Substitutions in an antibody Fv modelled against a HypC-family chaperone

The target was a bacterial hydrogenase formation chaperone of the HypC/HybG/HupF family, possibly one domain of it. Every structure and binding effect described here was computed, and none was measured.

Target sequence: MCLAIPSRVVEIDEVSKTAVVETFGVKRKVSTMLLNEPLQVGDYVLIHVGFAMEKIDPEEAKKTLELFKELFPEEFEDTSGTVSNGNKR

Starting Fv: VH: EVQLVESGGGLVQPGGSLRLSCEASEILLRYYVMNWVRQAPGKGLEWVSIIIDDSYTAYADSVKGRFTISRDNSKNTMYLQMNSLRAEDTAVYYCARDSFIGVKLFWGQGTLVTVSS VL: QSVLTQPPSVSAAPGQKVTISCSGSSSDIGFFGVSWYQQLPGTAPKLLIYDDNNRKSGIPDRFSGSKSGTSATLGITGLQTGDEADYYCGTLDSGIPGRVFGGGTKLTVL

Computed backbone of the complex, before any changes:
Amino acid sequence: MCLAIPSRVVEIDEVSKTAVVETFGVKRKVSTMLLNEPLQVGDYVLIHVGFAMEKIDPEEAKKTLELFKELFPEEFEDTSGTVSNGNKR
Amino acid sequence: EVQLVESGGGLVQPGGSLRLSCEASEILLRYYVMNWVRQAPGKGLEWVSIIIDDSYTAYADSVKGRFTISRDNSKNTMYLQMNSLRAEDTAVYYCARDSFIGVKLFWGQGTLVTVSS
Amino acid sequence: QSVLTQPPSVSAAPGQKVTISCSGSSSDIGFFGVSWYQQLPGTAPKLLIYDDNNRKSGIPDRFSGSKSGTSATLGITGLQTGDEADYYCGTLDSGIPGRVFGGGTKLTVL
């Protein structure tokens, strides 16, 4: 089962079925074409690559993000404040 | 160092079948979105297939109905089953791992498939 | 599925600067971050730049990326003979679940 990264919705474009989301202070655009539920600014969504797939409870999203940062630090190594060591198992 | 290693390429006649494998080290493939991308001799990169989770797959129009992407999490291996092969399927086939954040791919070394009479 | 447009080739002398363009549409380059890949002869592609302008860890700062609208650019300064390779841009498309790539640019260092 693929891991999905939680992101906070900061802008919505209902016409184009897109949104701007934020993860660890970094904004990016995602497609909401596959999302089957209403979306509001401030909601948290699970992202696979470039698609929002479902909404998630904000407290669960924040817990999941802390785990992502611990388990997969290499995913953040090239952003502001990045951890350079890889996530090893 | 994380590595993706493809295997299973070779020479096959038109209409034949091959199964490609991609094994990963130091990561668990089940956590990642995975892709197959191919490159015909002297040509550019062409996306072939993606697997997002255990049940969500998609294919380029040129291979739909003939190719099947899958993975076996117990072996940490992704597969591409290629049936009804054609000459235009001749290419080096790469497995490529997506990242969790950002638009970026990490590539294996590739395996050559030659479809020829 | 859209095809990103790159010049087929570029060339420059050692020590010089070169840029490689990548043109797309509002659903790909205009929507998602752009990545750049270097493919040395006989090898697999290697990630250089992701999300328009972020260098992959370990890539020299001679390599840079930028984007304006639906066009992205890879810049390479201080050219070295070892930079001779094919360069590909790549991204996503908001209307399809797959990847889109440019046709590739052959860099020759004279």
């Amino acid at each position: 089962m693929c891991l999905a990264i939680p992101s906070r919705v900061v802008e919505i474009d209902e016409v184009s079925k897109t949104a701007v989301v934020e993860t660890f202070g970094v904004k990016r655009k995602v497609s909401t074409m596959l999302l089957n539920e209403p979306l509001q600014v401030g909601d948290y969504v699970l992202i696979h690559v470039g698609f929002a797939m479902e909404k998630i409870d904000p407290e669960e999203a924040k817990k999941t993000l802390e785990l992502f940062k611990e388990l997969f630090p290499e995913e953040f190594e090239d952003t502001s404040g990045t951890v350079s060591n890889g996530n090893k198992r | 160092e994380v590595q993706l290693v493809e295997s299973g390429g070779g020479l096959v006649q038109p209409g034949g079948s091959l199964r490609l494998s991609c094994e990963a080290s130091e990561i668990l493939l089940r956590y990642y979105v995975m892709n197959w991308v191919r490159q015909a001799p002297g040509k550019g990169l062409e996306w072939v297939s993606i697997i997002i989770d255990d049940s969500y797959t998609a294919y380029a129009d040129s291979v739909k109905g003939r190719f099947t992407i899958s993975r076996d999490n117990s072996k940490n291996t992704m597969y591409l089953q290629m049936n009804s092969l054609r000459a235009e399927d001749t290419a080096v086939y790469y497995c490529a791992r997506d990242s969790f954040i950002g638009v970026k791919l990490f590539w294996g070394q590739g395996t050559l498939v030659t479809v020829s009479s | 599925q859209s095809v990103l447009t790159q010049p087929p080739s570029v060339s420059a002398a050692p020590g010089q600067k070169v840029t490689i363009s990548c043109s797309g549409s509002s659903s790909d380059i205009g929507f998602f971050g752009v990545s750049w890949y270097q493919q040395l002869p006989g090898t697999a592609p290697k990630l250089l730049i992701y999300d328009d302008n972020n260098r992959k860890s370990g890539i020299p700062d001679r390599f840079s990326g930028s984007k304006s609208g639906t066009s992205a650019t890879l810049g390479i300064t201080g050219l070295q003979t070892g930079d001779e390779a094919d360069y590909y841009c790549g991204t996503l498309d908001s209307g399809i679940p797959g990847r889109v790539f440019g046709g590739g640019t052959k860099l020759t260092v004279l």

The site combined the target's N-terminal Cys2 and Leu3, strand and loop residues around Lys29 and from His48 to Met53, and helical Phe68, Glu75 and Phe76. Binder residues are marked HC (heavy chain) or LC (light chain), and unmarked residues are the target's. Numbering is sequential along each chain. The starting Fv served as the first lead.

Trial 1. The HC Y31F variant was expected to bind about as well as the current lead, which stayed in place. HC Tyr31, in CDR-H1, packed on Leu3 and Phe72 and made a backbone-to-backbone hydrogen bond with Leu3. Phenylalanine lost Phe72 but kept both Leu3 contacts, suggesting that the hydroxyl was dispensable.

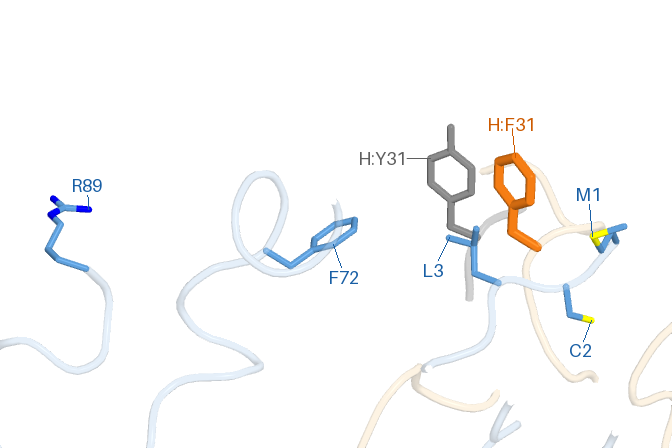
HC Y31F near Cys2, Leu3 and Phe72, with the old side chain gray, the new one orange and target residues blue. In every panel, a dashed line is a polar contact in that particular model; a bond that most other predictions lack is treated as absent in the text.

Trial 2. In the computational screen, HC D54G was predicted to leave binding essentially unchanged and was not kept. Neither residue at this CDR-H2 position touched the target steadily. HC Tyr56 lost its packing on Met53 at no evident cost.

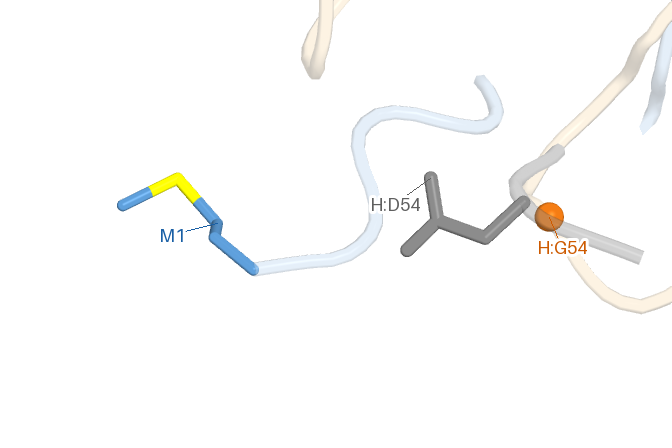
HC D54G near Met1.

Trial 3. Following HC S99Y and HC I101Y, the modelled complex was about equally stable, and the pair was set aside. In CDR-H3, HC Tyr99 packed on Glu75, which serine had only grazed. HC Tyr101 added Arg28 and Thr79 to isoleucine's contacts with Ile5 and Phe76, while HC Tyr56 lost Met53. Larger rings reached more surface for no net benefit.

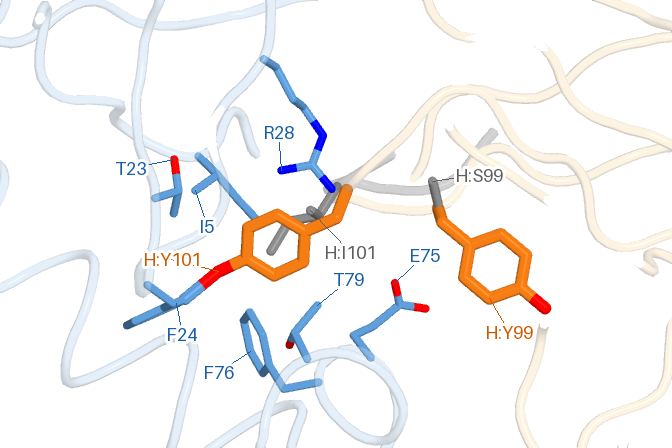
HC S99Y and HC I101Y with Ile5, Arg28, Glu75, Phe76 and Thr79.

Trial 4. With LC F32Y included, the binder was predicted to far outbind the current lead, and it became the new lead. This CDR-L1 ring still packed on Gly50, and its added hydroxyl allowed a hydrogen bond to that residue's backbone. Glycine leaves its backbone accessible, so the bond plausibly helped in this setting. Elsewhere, HC Ile50 gained Val49 and HC Ile101 gained Glu75, while HC Tyr31 lost Phe72 and HC Asp98 lost Val49.

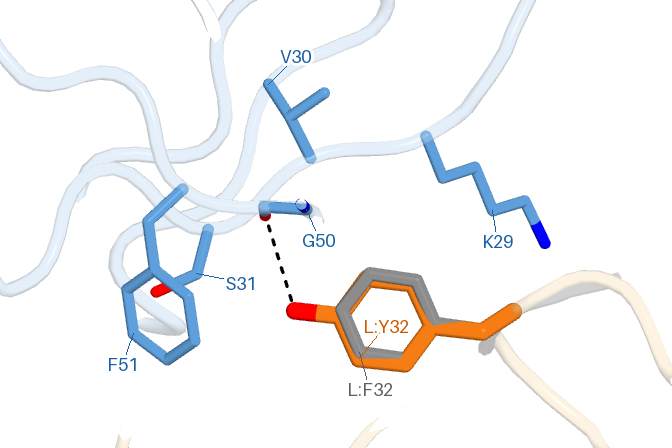
LC F32Y with Lys29, Gly50 and Phe51.

Trial 5. HC G102R had little effect on the predicted interaction and was not kept. The CDR-H3 glycine had brushed Arg28, and arginine merely brushed Val26. HC Tyr31 lost its backbone bond to Leu3 but gained packing on Leu71 and Phe72, among other shifts that apparently balanced out.

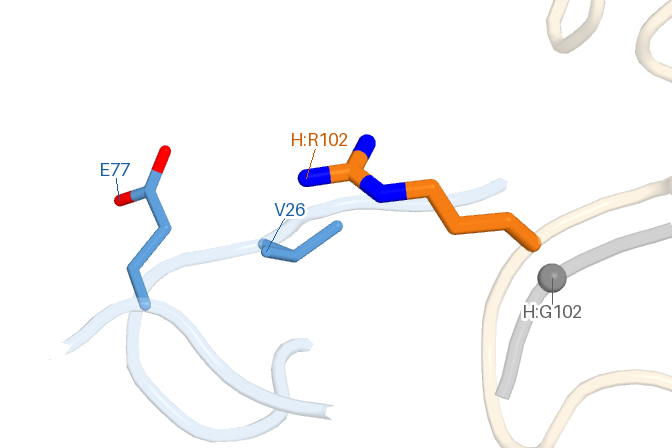
HC G102R near Val26 and Glu77.

Trial 6. The LC G95D variant was expected to match the current lead, so it did not replace it. Both residues at this CDR-L3 position made only glancing contact with Met33 and Phe51, probably leaving the new charge with little to do.

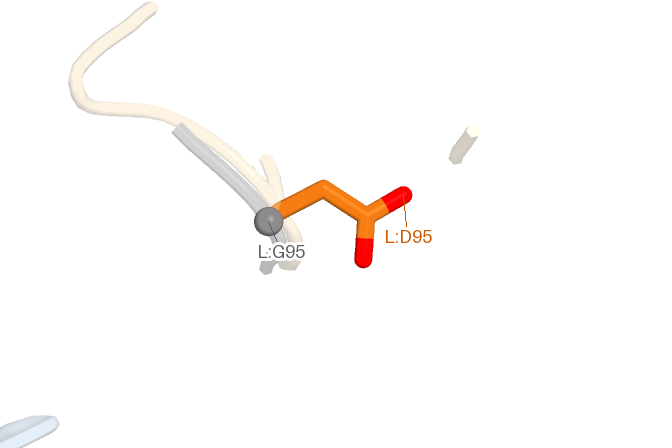
LC G95D, with no target residue close enough to be drawn.

Trial 7. In the screen, HC Y56N was predicted to weaken binding greatly and was dropped. The CDR-H2 tyrosine had covered Leu34 and Met53, whereas the small, polar asparagine hardly reached Met53. Hydrogen bonds from HC Ile101 to Glu75 and LC Tyr32 to Gly50 also disappeared. A broad ring seemed to suit this hydrophobic patch and may have steadied the wider interface.

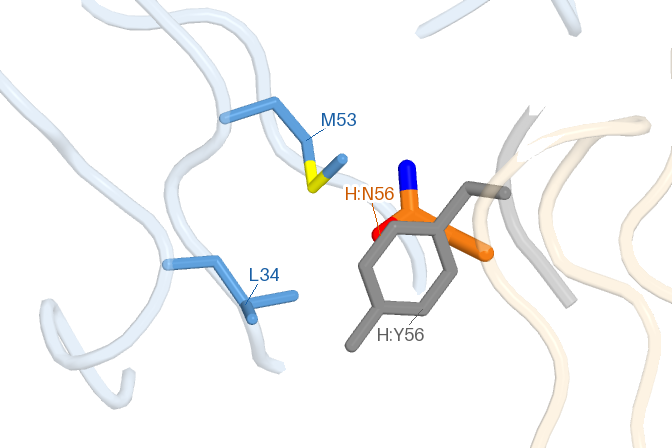
HC Y56N with Leu34 and Met53.

Trial 8. Following LC F31Y, the complex was predicted to be far less stable, and the substitution was discarded. LC Phe31, in CDR-L1, had packed on Thr18, Lys29 and Val30. The variant could not be placed on the target with confidence, so a poor fit for the hydroxyl remained only a guess.

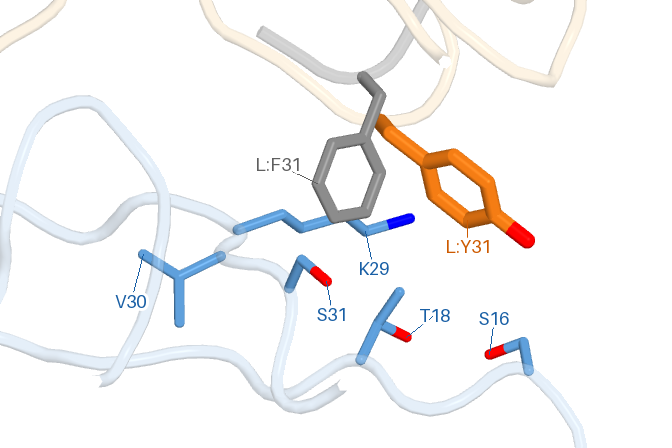
LC F31Y with Thr18, Lys29 and Val30.

Trial 9. With HC F100Y included, the binder was predicted to underperform the current lead, which was retained. HC Phe100, in CDR-H3, packed on Leu3, Phe68, Phe72 and Glu75. Tyrosine made backbone hydrogen bonds to Arg28 and Glu75 but lost Leu3, and HC Tyr31 lost its bond to Leu3. This largely nonpolar pocket may have accommodated a hydroxyl poorly.

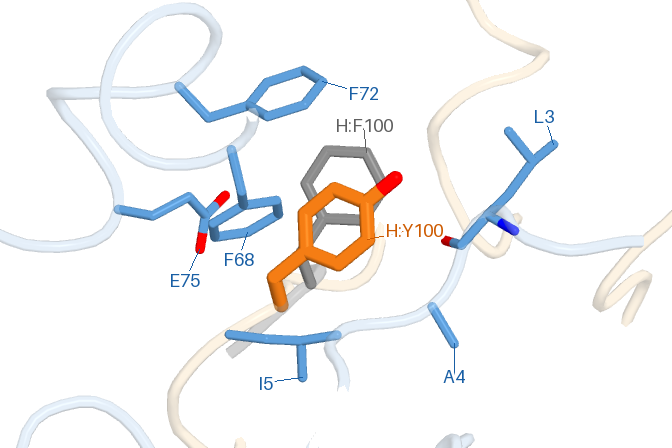
HC F100Y with Leu3, Phe68, Phe72 and Glu75.

Trial 10. HC F100W weakened the predicted interaction and was not kept. Tryptophan exchanged Leu3 for Ile5 and made a backbone bond to Arg28, while HC Tyr31 lost its bond to Leu3 and HC Ile101 lost Glu75. Both larger rings thus disturbed their neighbours, suggesting a pocket sized for phenylalanine.

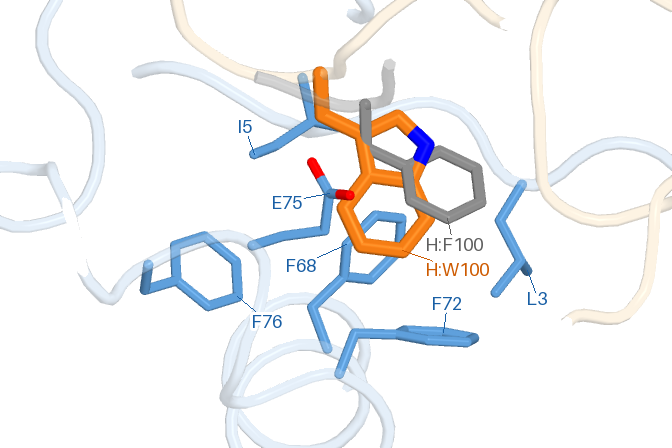
HC F100W with Leu3, Ile5, Phe68 and Phe72.

Trial 11. The variant with HC I52L and LC Y32T was expected to bind less tightly than the current lead and was set aside. HC Leu52, in CDR-H2, gave up isoleucine's packing on His48 and only skimmed Cys2 and Val49. LC Thr32 lost both the packing and the bond at Gly50, just grazing Lys29. Either substitution could have caused the decline.

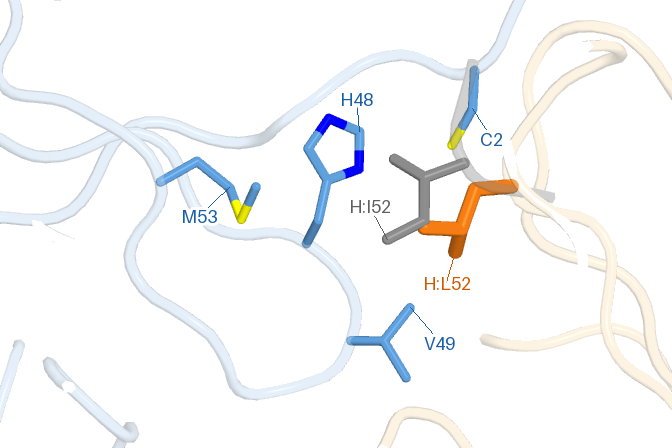
HC I52L with Cys2, His48 and Val49.

Trial 12. In the screen, HC V33D with HC G102S was predicted to strengthen binding, and both entered the current lead. HC Asp33, in CDR-H1, kept valine's packing on His48 and Val49 and added a hydrogen bond to His48, a natural partner for a carboxylate. HC Ser102 made no steady contact, though HC Ile101 moved its backbone bond from Glu75 to Arg28, and HC Asp53 gained packing on Cys2. This trial alone could not divide the credit.

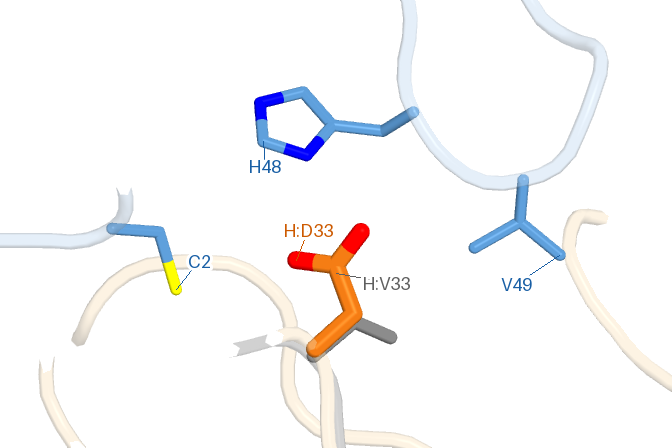
HC V33D with Cys2, His48 and Val49.

Trial 13. Following LC L92R, the modelled complex was far less stable, and the lead stood. Like leucine, the CDR-L3 arginine packed on Val49, but the binder shifted on the target. HC Asp33 lost its packing on His48 and Val49, and HC Asp53 its packing on Cys2, despite a new salt bridge from LC Lys56 to Glu77. A long, charged side chain probably fitted badly beside nonpolar Val49.

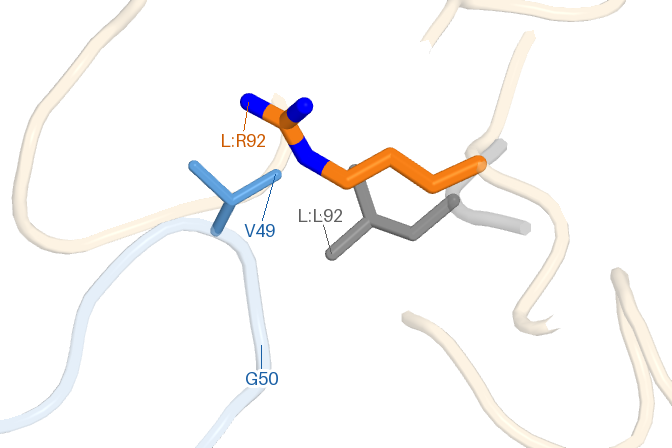
LC L92R with Val49 and Gly50.

Trial 14. With HC D54N included, the binder was predicted to track the current lead closely, so aspartate stayed. Asparagine made only a faint contact with Met1, where aspartate had no steady partner. The charge here seemed unimportant.

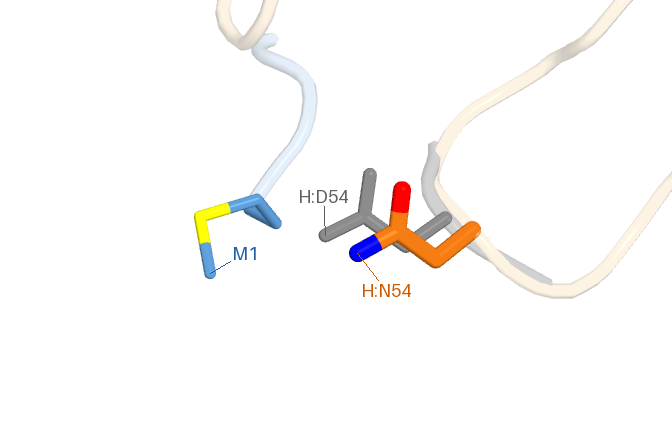
HC D54N near Met1.

Trial 15. HC D54M with LC Y32V greatly weakened the predicted interaction, and neither was kept. HC Met54, like aspartate, had no steady contact, while LC Val32 lost the packing and bond at Gly50 and only brushed Lys29. A new salt bridge from HC Lys104 to Asp78 did not compensate. Since HC position 54 had tolerated other changes, the missing ring was the likelier cause, though it was not isolated.

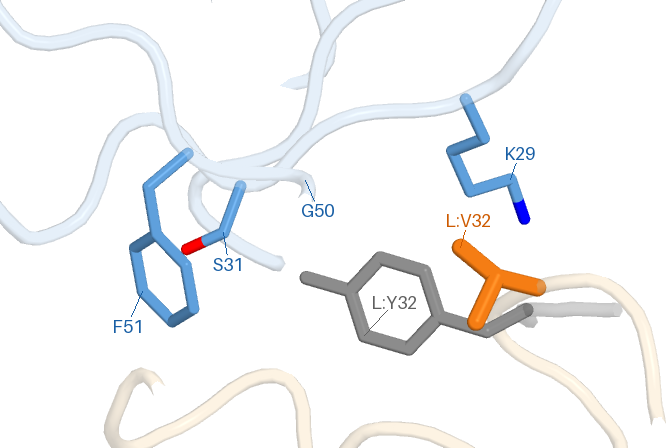
LC Y32V with Lys29, Gly50 and Phe51.

Trial 16. The HC D53S variant was expected to bind about as well as the current lead and was not adopted. The CDR-H2 aspartate had packed on Cys2 and hydrogen-bonded to its backbone, whereas serine scarcely reached it. HC Phe100 lost Leu3, but it and HC Ile101 gained contacts with Arg28, perhaps offsetting the losses.

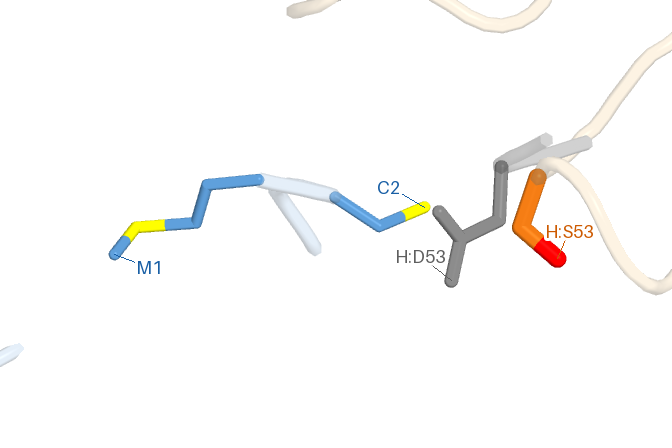
HC D53S with Met1 and Cys2.

Trial 17. In the screen, the reversion LC Y32F was predicted to leave binding about the same, and tyrosine stayed. Phenylalanine kept the Gly50 packing without the hydrogen bond. The hydroxyl that had mattered in trial 4 therefore seemed dispensable once HC Asp33 and HC Ser102 were present.

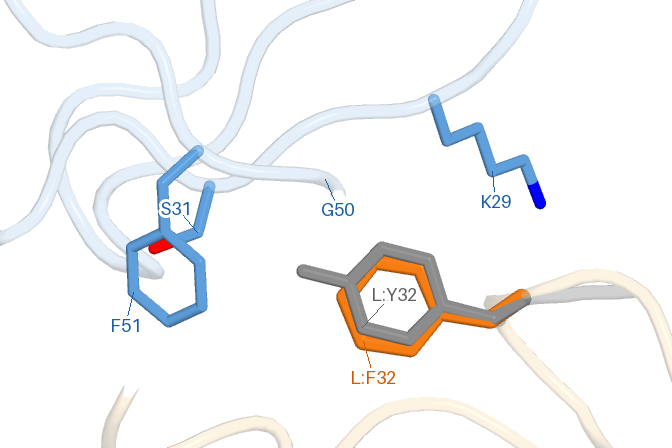
LC Y32F with Lys29, Gly50 and Phe51.

Trial 18. Following HC D33V and LC Y32F together, the complex was predicted to be less stable, and the lead was retained. HC Val33 kept Val49 but lost His48, LC Phe32 lacked the Gly50 bond, and HC Asp53 lost its packing on Cys2. Because LC Y32F alone had been tolerated, the decline pointed to HC Asp33. The bonds to His48 and Gly50 may have partly covered for each other.

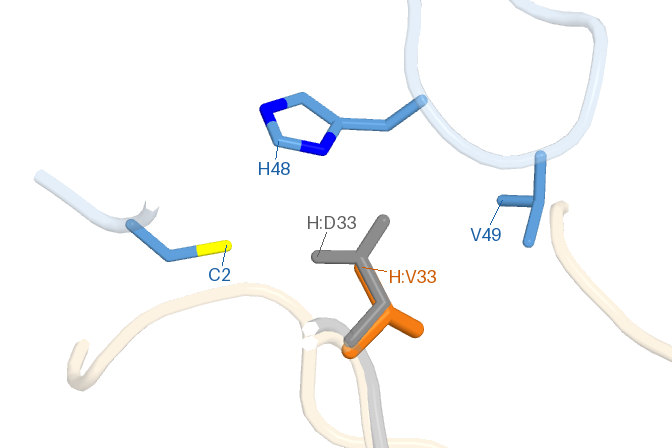
HC D33V with Cys2, His48 and Val49.

The best design overall came from trial 12 and carried LC F32Y, HC V33D and HC G102S. It was predicted to bind far better than the starting Fv, with moderate confidence in the modelled interface.

Final Fv: VH: EVQLVESGGGLVQPGGSLRLSCEASEILLRYYDMNWVRQAPGKGLEWVSIIIDDSYTAYADSVKGRFTISRDNSKNTMYLQMNSLRAEDTAVYYCARDSFISVKLFWGQGTLVTVSS VL: QSVLTQPPSVSAAPGQKVTISCSGSSSDIGFYGVSWYQQLPGTAPKLLIYDDNNRKSGIPDRFSGSKSGTSATLGITGLQTGDEADYYCGTLDSGIPGRVFGGGTKLTVL

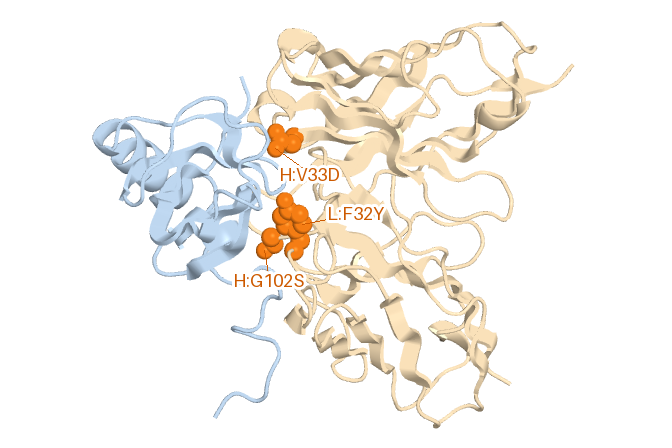
The final complex, with the target pale blue, the binder pale orange and side chains that differ from the start as orange spheres.

Against this target, the predictions favored hydrophobic packing supported by well-placed hydrogen bonds. They preferred phenylalanine at HC 100 against Leu3, Phe68 and Phe72, phenylalanine at LC 31 against Thr18, Lys29 and Val30, tyrosine at HC 56 over Leu34 and Met53, and leucine at LC 92 beside Val49. Around His48 and Gly50, they favored aspartate at HC 33 and an aromatic ring at LC 32, with tyrosine the safer choice.

The predictions argued against larger rings at HC 100, a hydroxyl at LC 31, a small polar residue at HC 56 and arginine at LC 92. Small side chains at LC 32 and leucine at HC 52 also looked unfavorable, though they were tried only in pairs. Single substitutions at the peripheral HC 54, HC 102 and LC 95 made little predicted difference.